# Tuning an antibody against RNA polymerase subunit omega

Our target is DNA-directed RNA polymerase subunit omega from a Chthoniobacterales bacterium: MNPMLLEKARETVGNDKILVNLVSRRVRQLNATSRPLVEVEPGMGFIDIALKEIGEGKLSARGRAADSAAAA

Our starting antibody Fv, numbered sequentially along each chain: VH: EVQLVESGGGLVQPGGSLRLSCAASEFISNVDVMSWVRQAPGKGLEWVSVIQVNDITKYADSVKGRFTISRDNSKNTLYLQMNSLRAEDTGVYYCARHSPSGMEYWGQGTLVTVSS VL: DIQMTQSPSSLSASVGDRVTITCQASQDIDTDLNWYQQKPGKAPKLLIFDATSLQTGVPSRFSASGSGTDFTFTISSLQPEDIATYYCHQVYSAPQTFGQGTRLEIK

In silico complex, binder last:
């Protein structure tokens, strides 16, 4: 788990319990078939992808793409 | 514009093999999620397989061990290797490319017929 | 595996009618459900994602609701071009199962 991505995600959400729940839901979605909403470096695991998405403001409170009108 | 074209379908005997291809008009990368979905004649849709970020693959139980999904990103092509084919594998095979919404882009399908 | 049960299996309605199709999941799938339209001889088309969100370019007469296990898809005023089979599709976990489909016909 990348500590810089974690810290940025913590700053974005502002509540560690909400963060844990959001990461857990997003990891399940990514593991199912969701396309990442951020660029992914080789070897990046789902937890780091989810943390990066959160830190970049890509997810709604329910752990999905924040803006469906920007499909693609 | 995203376009997908399947090929490689045909008539094959039970126990035979086929390799399906799906050519994409736009680049495929390690973040792209692509699926195979099939439809038996007059029947509903059946999810077959997915290839996800970092080439993670998953399969329906009915094809596990017999089918292999793969992709060659340098050729913008998704593949489905189908071995030990059975009559119940007969149908139209679609490839689909996922957007954040779901399976947004589909090919027109390629017919696979498994019959003696 | 998650089983998806659609009702009805087939439906005949008149132009202008309100059409309702339901889908029930065998377990809680949150809002991880999509709706597809498939016209005869064509590939499926994504209409609704995330249980309620309308895909870009889909007419506003289409809508959907639900979460958990019970989901509803609605056409507010049926048009002739809506002749198709409609599928729900859970995207909660692999294998990502479809409902059996609802064939919609115009009277």
């Amino acid at each position: 788990m990348n500590p810089m991505l974690l810290e940025k995600a913590r700053e974005t959400v502002g509540n560690d319990k909400i963060l844990v729940n959001l990461v857990s839901r997003r990891v399940r979605q990514l593991n199912a078939t969701s396309r990442p909403l951020v660029e992914v470096e080789p070897g990046m695991g789902f937890i780091d992808i989810a943390l990066k998405e959160i830190g970049e403001g890509k997810l709604s409170a329910r752990g999905r793409a924040a803006d469906s009108a920007a499909a693609a | 514009e995203v376009q997908l074209v399947e090929s490689g379908g045909g008539l094959v005997q039970p126990g035979g093999s086929l390799r399906l291809s799906c050519a994409a008009s736009e680049f495929i990368s390690n973040v792209d999620v692509m699926s195979w979905v099939r439809q038996a004649p007059g029947k509903g849709l059946e999810w077959v397989s997915v290839i996800q970020v970092n080439d993670i693959t998953k399969y329906a139980d009915s094809v596990k061990g017999r089918f292999t999904i793969s992709r060659d990103n340098s050729k913008n092509t998704l593949y489905l290797q189908m071995n030990s084919l059975r009559a119940e594998d007969t149908g139209v095979y679609y490839c689909a490319r996922h957007s954040p919404s779901g399976m947004e882009y589909w090919g027109q399908g390629t017919l696979v017929t498994v019959s003696s | 595996d998650i089983q998806m049960t659609q009702s009805p299996s087939s439906l005949s309605a008149s132009v202008g009618d309100r059409v309702t199709i339901t889908c029930q999941a065998s377990q809680d799938i949150d809002t991880d459900l999509n709706w597809y339209q498939q016209k005869p001889g064509k590939a499926p088309k994504l209409l609704i994602f995330d249980a309620t969100s309308l895909q870009t370019g889909v007419p506003s007469r289409f809508s959907a609701s639900g979460s958990g296990t019970d989901f509803t898809f609605t056409i507010s005023s049926l048009q002739p071009e809506d002749i198709a089979t409609y599928y729900c599709h859970q995207v909660y976990s692999a294998p990502q199962t479809f409902g059996q489909g609802t064939r919609l016909e115009i009277k």

Every structure and binding effect you will meet here is computed, not measured.

## 1. Light D50->G

We begin in CDR-L2, where light D50 rests against target R64 and forms a salt bridge with it. Against the target, the glycine variant is predicted to perform on par with the parent sequence, so we keep aspartate. Glycine makes no lasting contact. The bridge seems dispensable, perhaps because light D32 also pairs with R64.

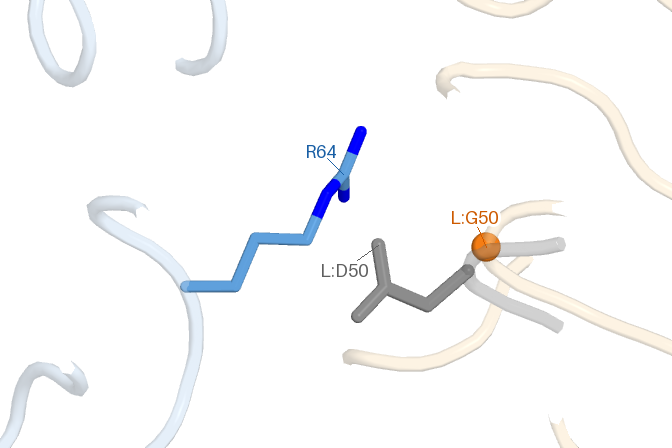
Light D50->G beside target R64, with the old side chain gray, the new one orange and the target blue. In every panel, a dashed line is a polar contact in that particular model; the text goes by what most predictions agree on, which may be fewer bonds.

## 2. Heavy S99->N and P100->Y, light T31->Q and A94->L

In CDR-H3, heavy S99 grazes target R35 and P100 lies against target L37. Light T31 brushes target R62, while light A94 has no steady partner. Predicted affinity improves, and this becomes the parent sequence.

Heavy N99 now hydrogen-bonds to target R35, backbone to backbone. Heavy Y100 contacts target R26, L37, R64 and A65, with hydrogen bonds to S34 and A65. Light L94 covers target A32, and light Q31 grazes target R64. The added contact plausibly outweighs some losses in CDR-H2, but we cannot credit any one mutation.

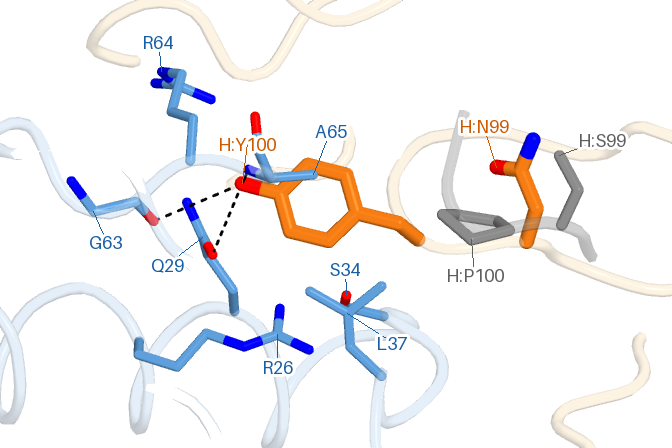
Heavy P100->Y and S99->N near target R26, S34, L37, R64 and A65.

## 3. Heavy I56->F and Y100->D, light S93->T and L94->Y

Heavy I56 skims target F46, and heavy Y100 has the contacts we just saw. Light S93 grazes target A32, which light L94 covers. Modelled binding deteriorates, and the parent sequence stays.

Heavy D100 gains a salt bridge to target R26, and light Y94 hydrogen-bonds to the target A32 backbone. However, heavy F56 and light T93 find no steady partner, and heavy N99 loses its backbone bond. The new polar contacts may not repay that loss, though the culprit is uncertain.

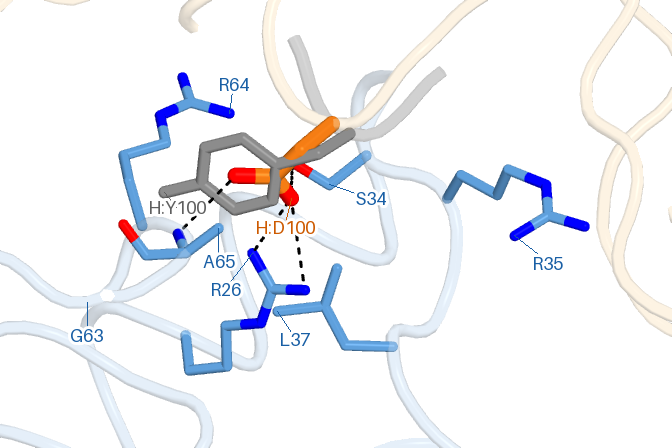
Heavy Y100->D near target R26, S34, R64 and A65.

## 4. Heavy M103->I

Heavy M103, in CDR-H3, has no steady contact with the target. The computed change in binding is an increase, so we carry isoleucine forward. It makes no contact either. Elsewhere, heavy V53 reaches target I49, heavy V50 leaves target T33, and heavy R97 approaches the like-charged target R35. These shifts offer no clear explanation; perhaps the branched side chain steadies the loop.

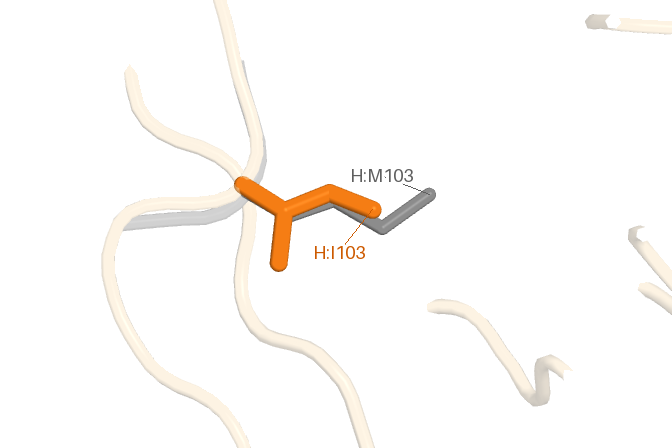
Heavy M103->I, with no target residue near enough to draw.

## 5. Light S93->Q

Light S93, in CDR-L3, only brushes target A32. The glutamine variant is predicted to be as good a binder as the parent sequence, and serine stays. Glutamine also just brushes A32, so its extra length apparently buys nothing.

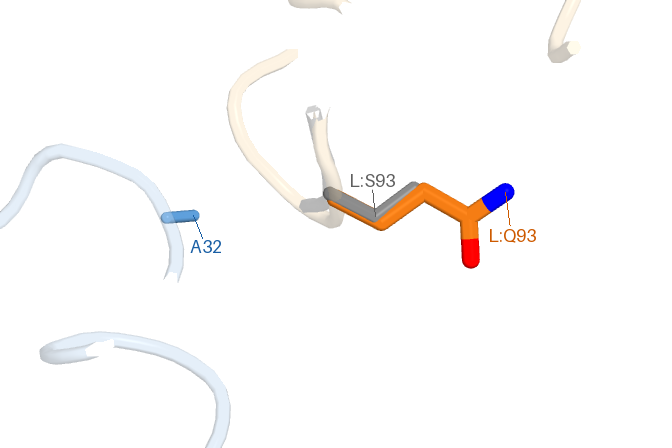
Light S93->Q beside target A32.

## 6. Light Q96->I

Further along that loop, light Q96 sits against target T33. The isoleucine variant is predicted to outperform the parent sequence, and replaces it. Isoleucine touches the same threonine, and heavy R97 no longer crowds target R35. Glutamine's amide was making no hydrogen bond to T33 in the parent sequence, so a nonpolar group probably suits the threonine's methyl better.

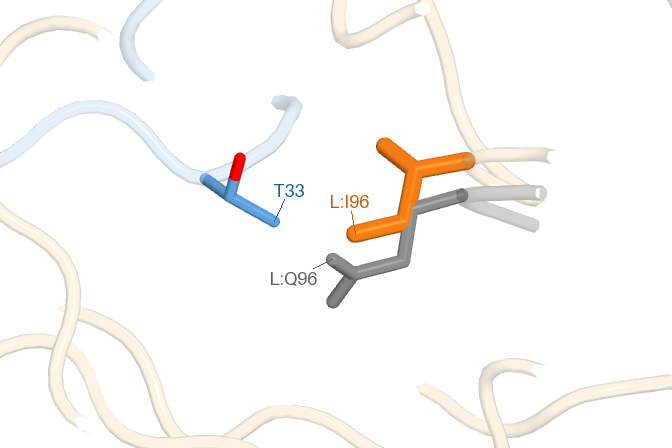
Light Q96->I beside target T33.

## 7. Heavy Y100->A

By now, heavy Y100 contacts target L37 and A65, and its backbone hydrogen-bonds to target S34. With alanine, expected affinity is maintained, and we keep tyrosine. Alanine loses A65 but preserves the other contacts, suggesting that the ring contributes little.

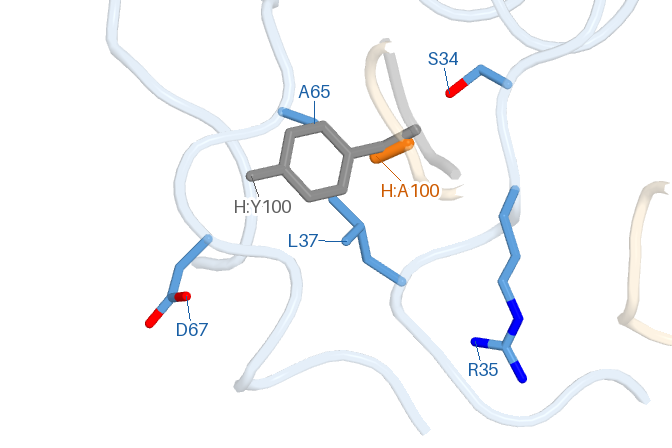
Heavy Y100->A near target S34, L37 and A65.

## 8. Heavy V33->W

In CDR-H1, heavy V33 nestles against target T33 and R35. With tryptophan, predicted binding deteriorates sharply, so valine stays.

Tryptophan touches target L30, S34, R35, P36 and F46, but gives up T33. Heavy V53 also loses target P36, and light D30 loses its bridge to target R28. The likely lesson is that this site fits a compact nonpolar residue, and a bulky ring displaces its neighbours.

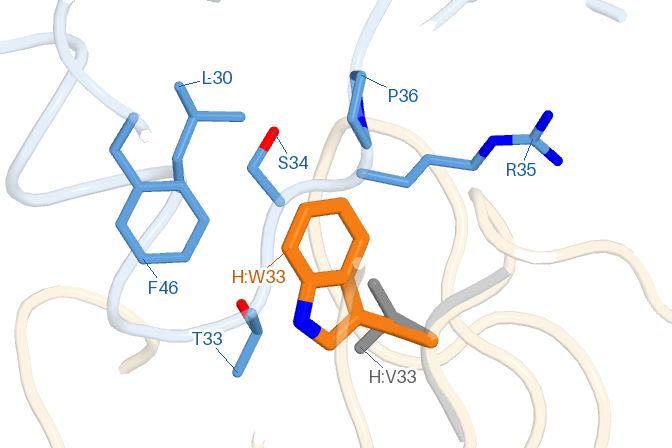
Heavy V33->W among target L30, T33, S34, R35, P36 and F46.

## 9. Light L94->R

Light L94 covers target A32. With arginine, the computed change is a decrease in binding, and we retain leucine. Arginine still touches A32 and adds hydrogen bonds to target N31, while heavy Q52 loses its bond to N31 and heavy V53 leaves target P36. A small nonpolar patch on an arginine-rich surface is probably a poor home for positive charge.

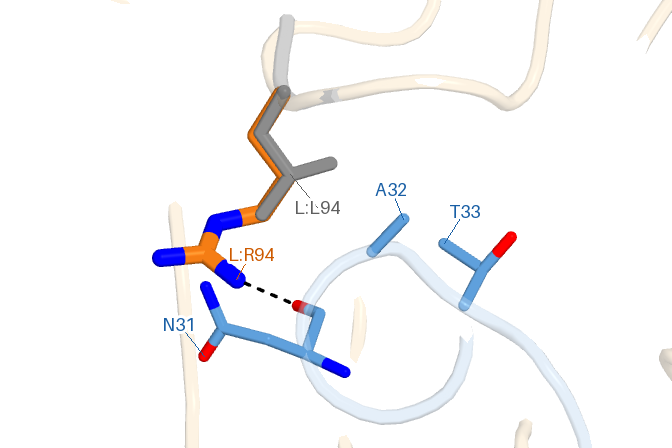
Light L94->R near target N31, A32 and T33.

## 10. Light V91->A

Light V91, in CDR-L3, skims target A32 and T33. The alanine variant is expected to bind as well as the parent sequence, which we keep. Alanine skims the same residues, so valine's extra methyl groups seem to do little.

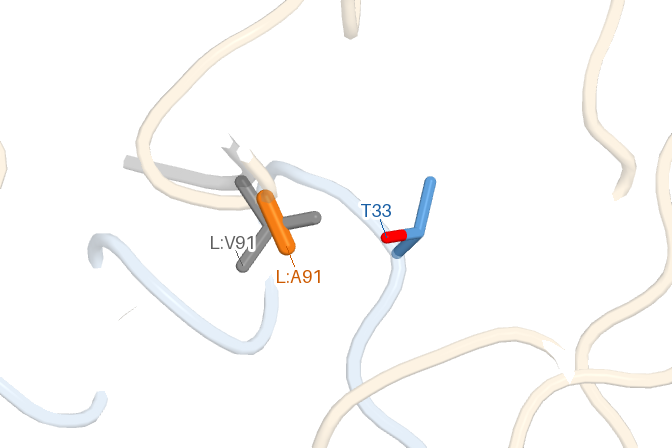
Light V91->A beside target T33.

## 11. Heavy Q52->I

In CDR-H2, heavy Q52 hydrogen-bonds to the backbone of target N31 and A32. The isoleucine variant is predicted to perform on par with the parent sequence, so glutamine remains. Isoleucine cannot make those bonds, but leans on target N31 and F46. Packing appears to substitute for hydrogen bonding here.

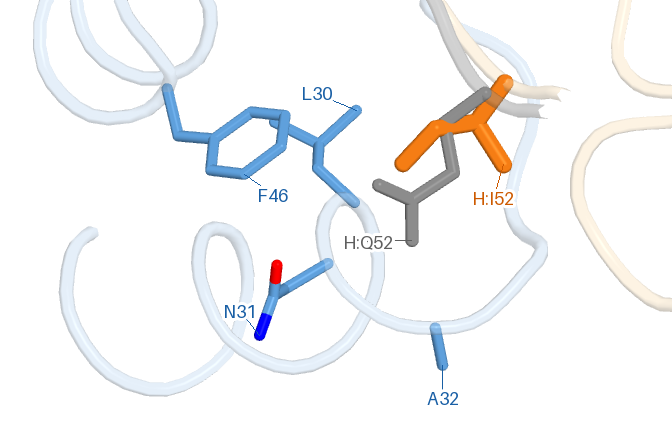
Heavy Q52->I near target N31, A32 and F46.

## 12. Heavy V33->E, N99->L and Y100->Q, light L94->Y

Heavy V33 contacts target T33 and R35, heavy N99 bonds to the R35 backbone, heavy Y100 meets target S34, L37 and A65, and light L94 covers target A32. Predicted affinity worsens greatly, and we adopt none of these mutations.

Heavy E33 keeps T33 but forms no salt bridge with R35, and heavy L99 loses the backbone bond. Heavy Q100 preserves tyrosine's contacts, while light Y94 touches target A32 and T33. A weakened grip on R35 and a charge at valine's snug site are reasonable suspects, though neither is isolated.

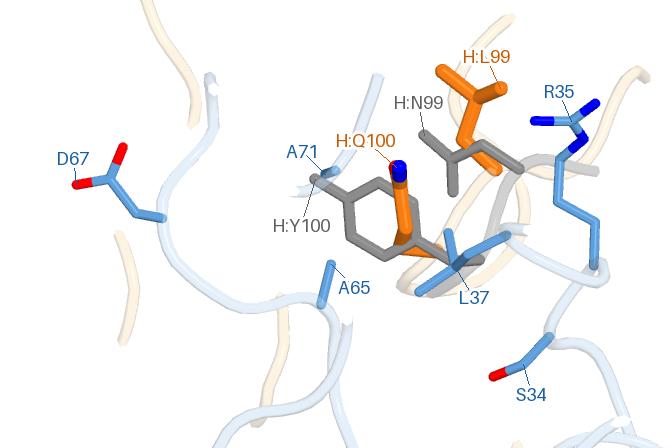
Heavy Y100->Q and N99->L near target S34, R35, L37 and A65.

## 13. Heavy D32->N, I56->F and Y100->I, light D30->N

Heavy D32 forms a salt bridge with target R35, and light D30 with target R25 and R28. Heavy I56 skims target F46, and heavy Y100 meets target S34, L37 and A65. Modelled binding deteriorates, leaving the parent sequence in place.

Both asparagines merely graze their arginines. Heavy F56 now rests on F46, and heavy I100 keeps tyrosine's partners and adds target R26. Since packing holds up, the lost charges are the likeliest cause, although we cannot separate the mutations.

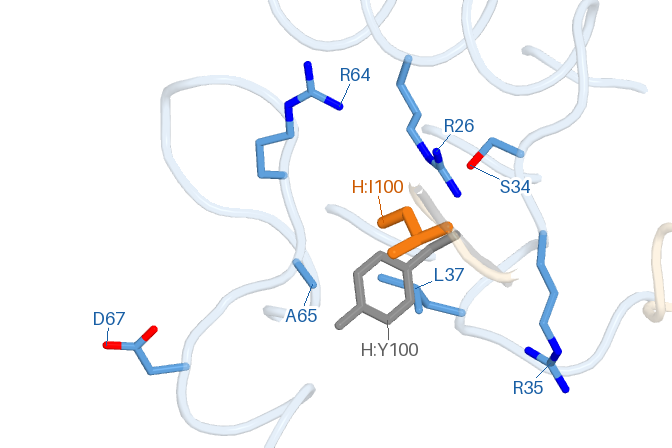
Heavy Y100->I near target R26, S34, L37 and A65.

## 14. Light Y92->F

Light Y92, in CDR-L3, lies against target R28 and hydrogen-bonds to it through its own backbone. With phenylalanine, we compute no change in binding, and tyrosine stays. Both contacts survive, so the hydroxyl looks unnecessary. Light D30 loses its bridge to R28 without evident cost.

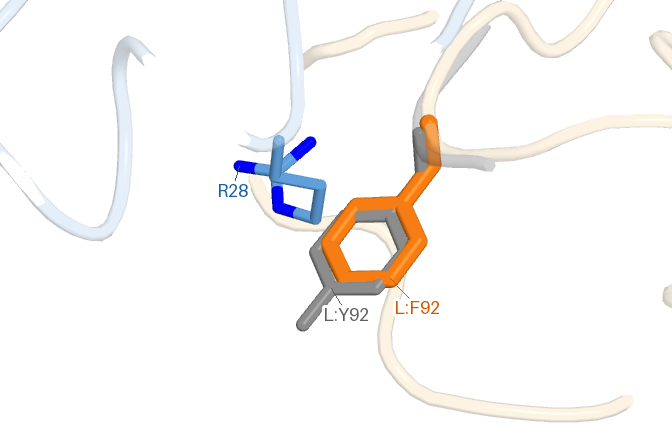
Light Y92->F beside target R28.

## 15. Heavy Y100->P

Heavy Y100 bonds to target S34 and contacts target L37 and A65; proline was the starting residue here. This variant is predicted to be as good a binder as the parent sequence, which stays. Proline keeps S34 and L37, loses A65 and adds a backbone bond to target R64. So the gain in design 2 probably owes more to its other mutations.

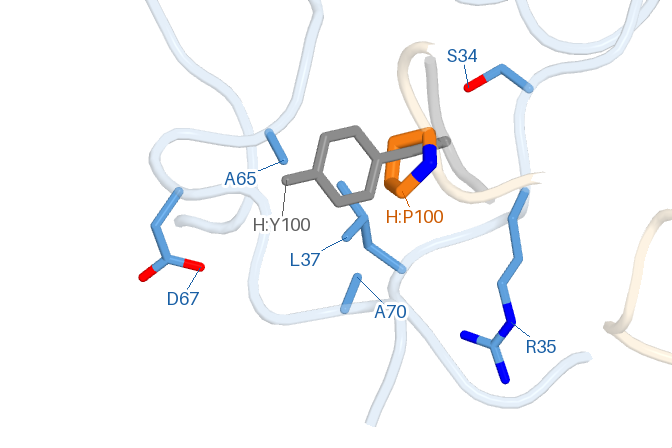
Heavy Y100->P near target S34, L37 and A65.

## What this target wants

The best design, from design 6, carries heavy S99->N, P100->Y and M103->I with light T31->Q, A94->L and Q96->I. It is predicted to bind far better than the start, with a confidently modelled interface.

Its sequence is: VH: EVQLVESGGGLVQPGGSLRLSCAASEFISNVDVMSWVRQAPGKGLEWVSVIQVNDITKYADSVKGRFTISRDNSKNTLYLQMNSLRAEDTGVYYCARHNYSGIEYWGQGTLVTVSS VL: DIQMTQSPSSLSASVGDRVTITCQASQDIDQDLNWYQQKPGKAPKLLIFDATSLQTGVPSRFSASGSGTDFTFTISSLQPEDIATYYCHQVYSLPITFGQGTRLEIK

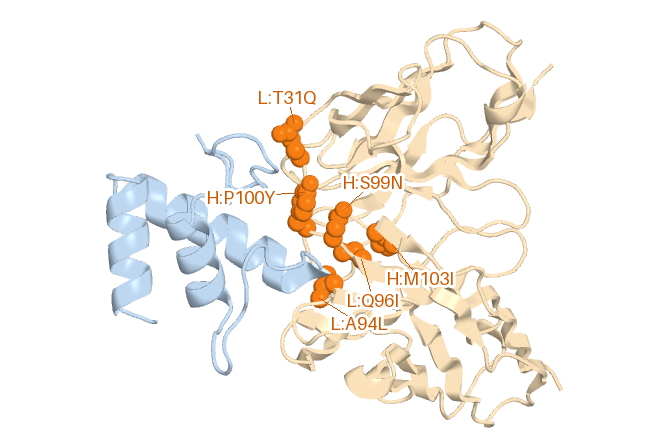
The final complex, with the target pale blue, the antibody pale orange and the mutated side chains as orange spheres.

The predictions favor nonpolar side chains around target A32 and T33: valine at heavy 33, leucine at light 94 and isoleucine at light 96. They also favor isoleucine at heavy 103, away from direct contact. Heavy V53 covers target P36, V40, F46 and I49, though it was never varied.

Around the target's arginines, the predictions support keeping aspartates at heavy 32 and light 30, a ring at light 92, and heavy N99 with its backbone bond to target R35. The evidence for those aspartates and N99 comes only from combined mutations. Heavy 52 and 100 and light 50, 91 and 93 tolerate the single substitutions tried.

Avoid bulk, and probably charge, at heavy 33, arginine at light 94, and neutralizing heavy D32 and light D30 together. Above all, extra contacts do not guarantee better predicted binding when they unsettle the ones already there.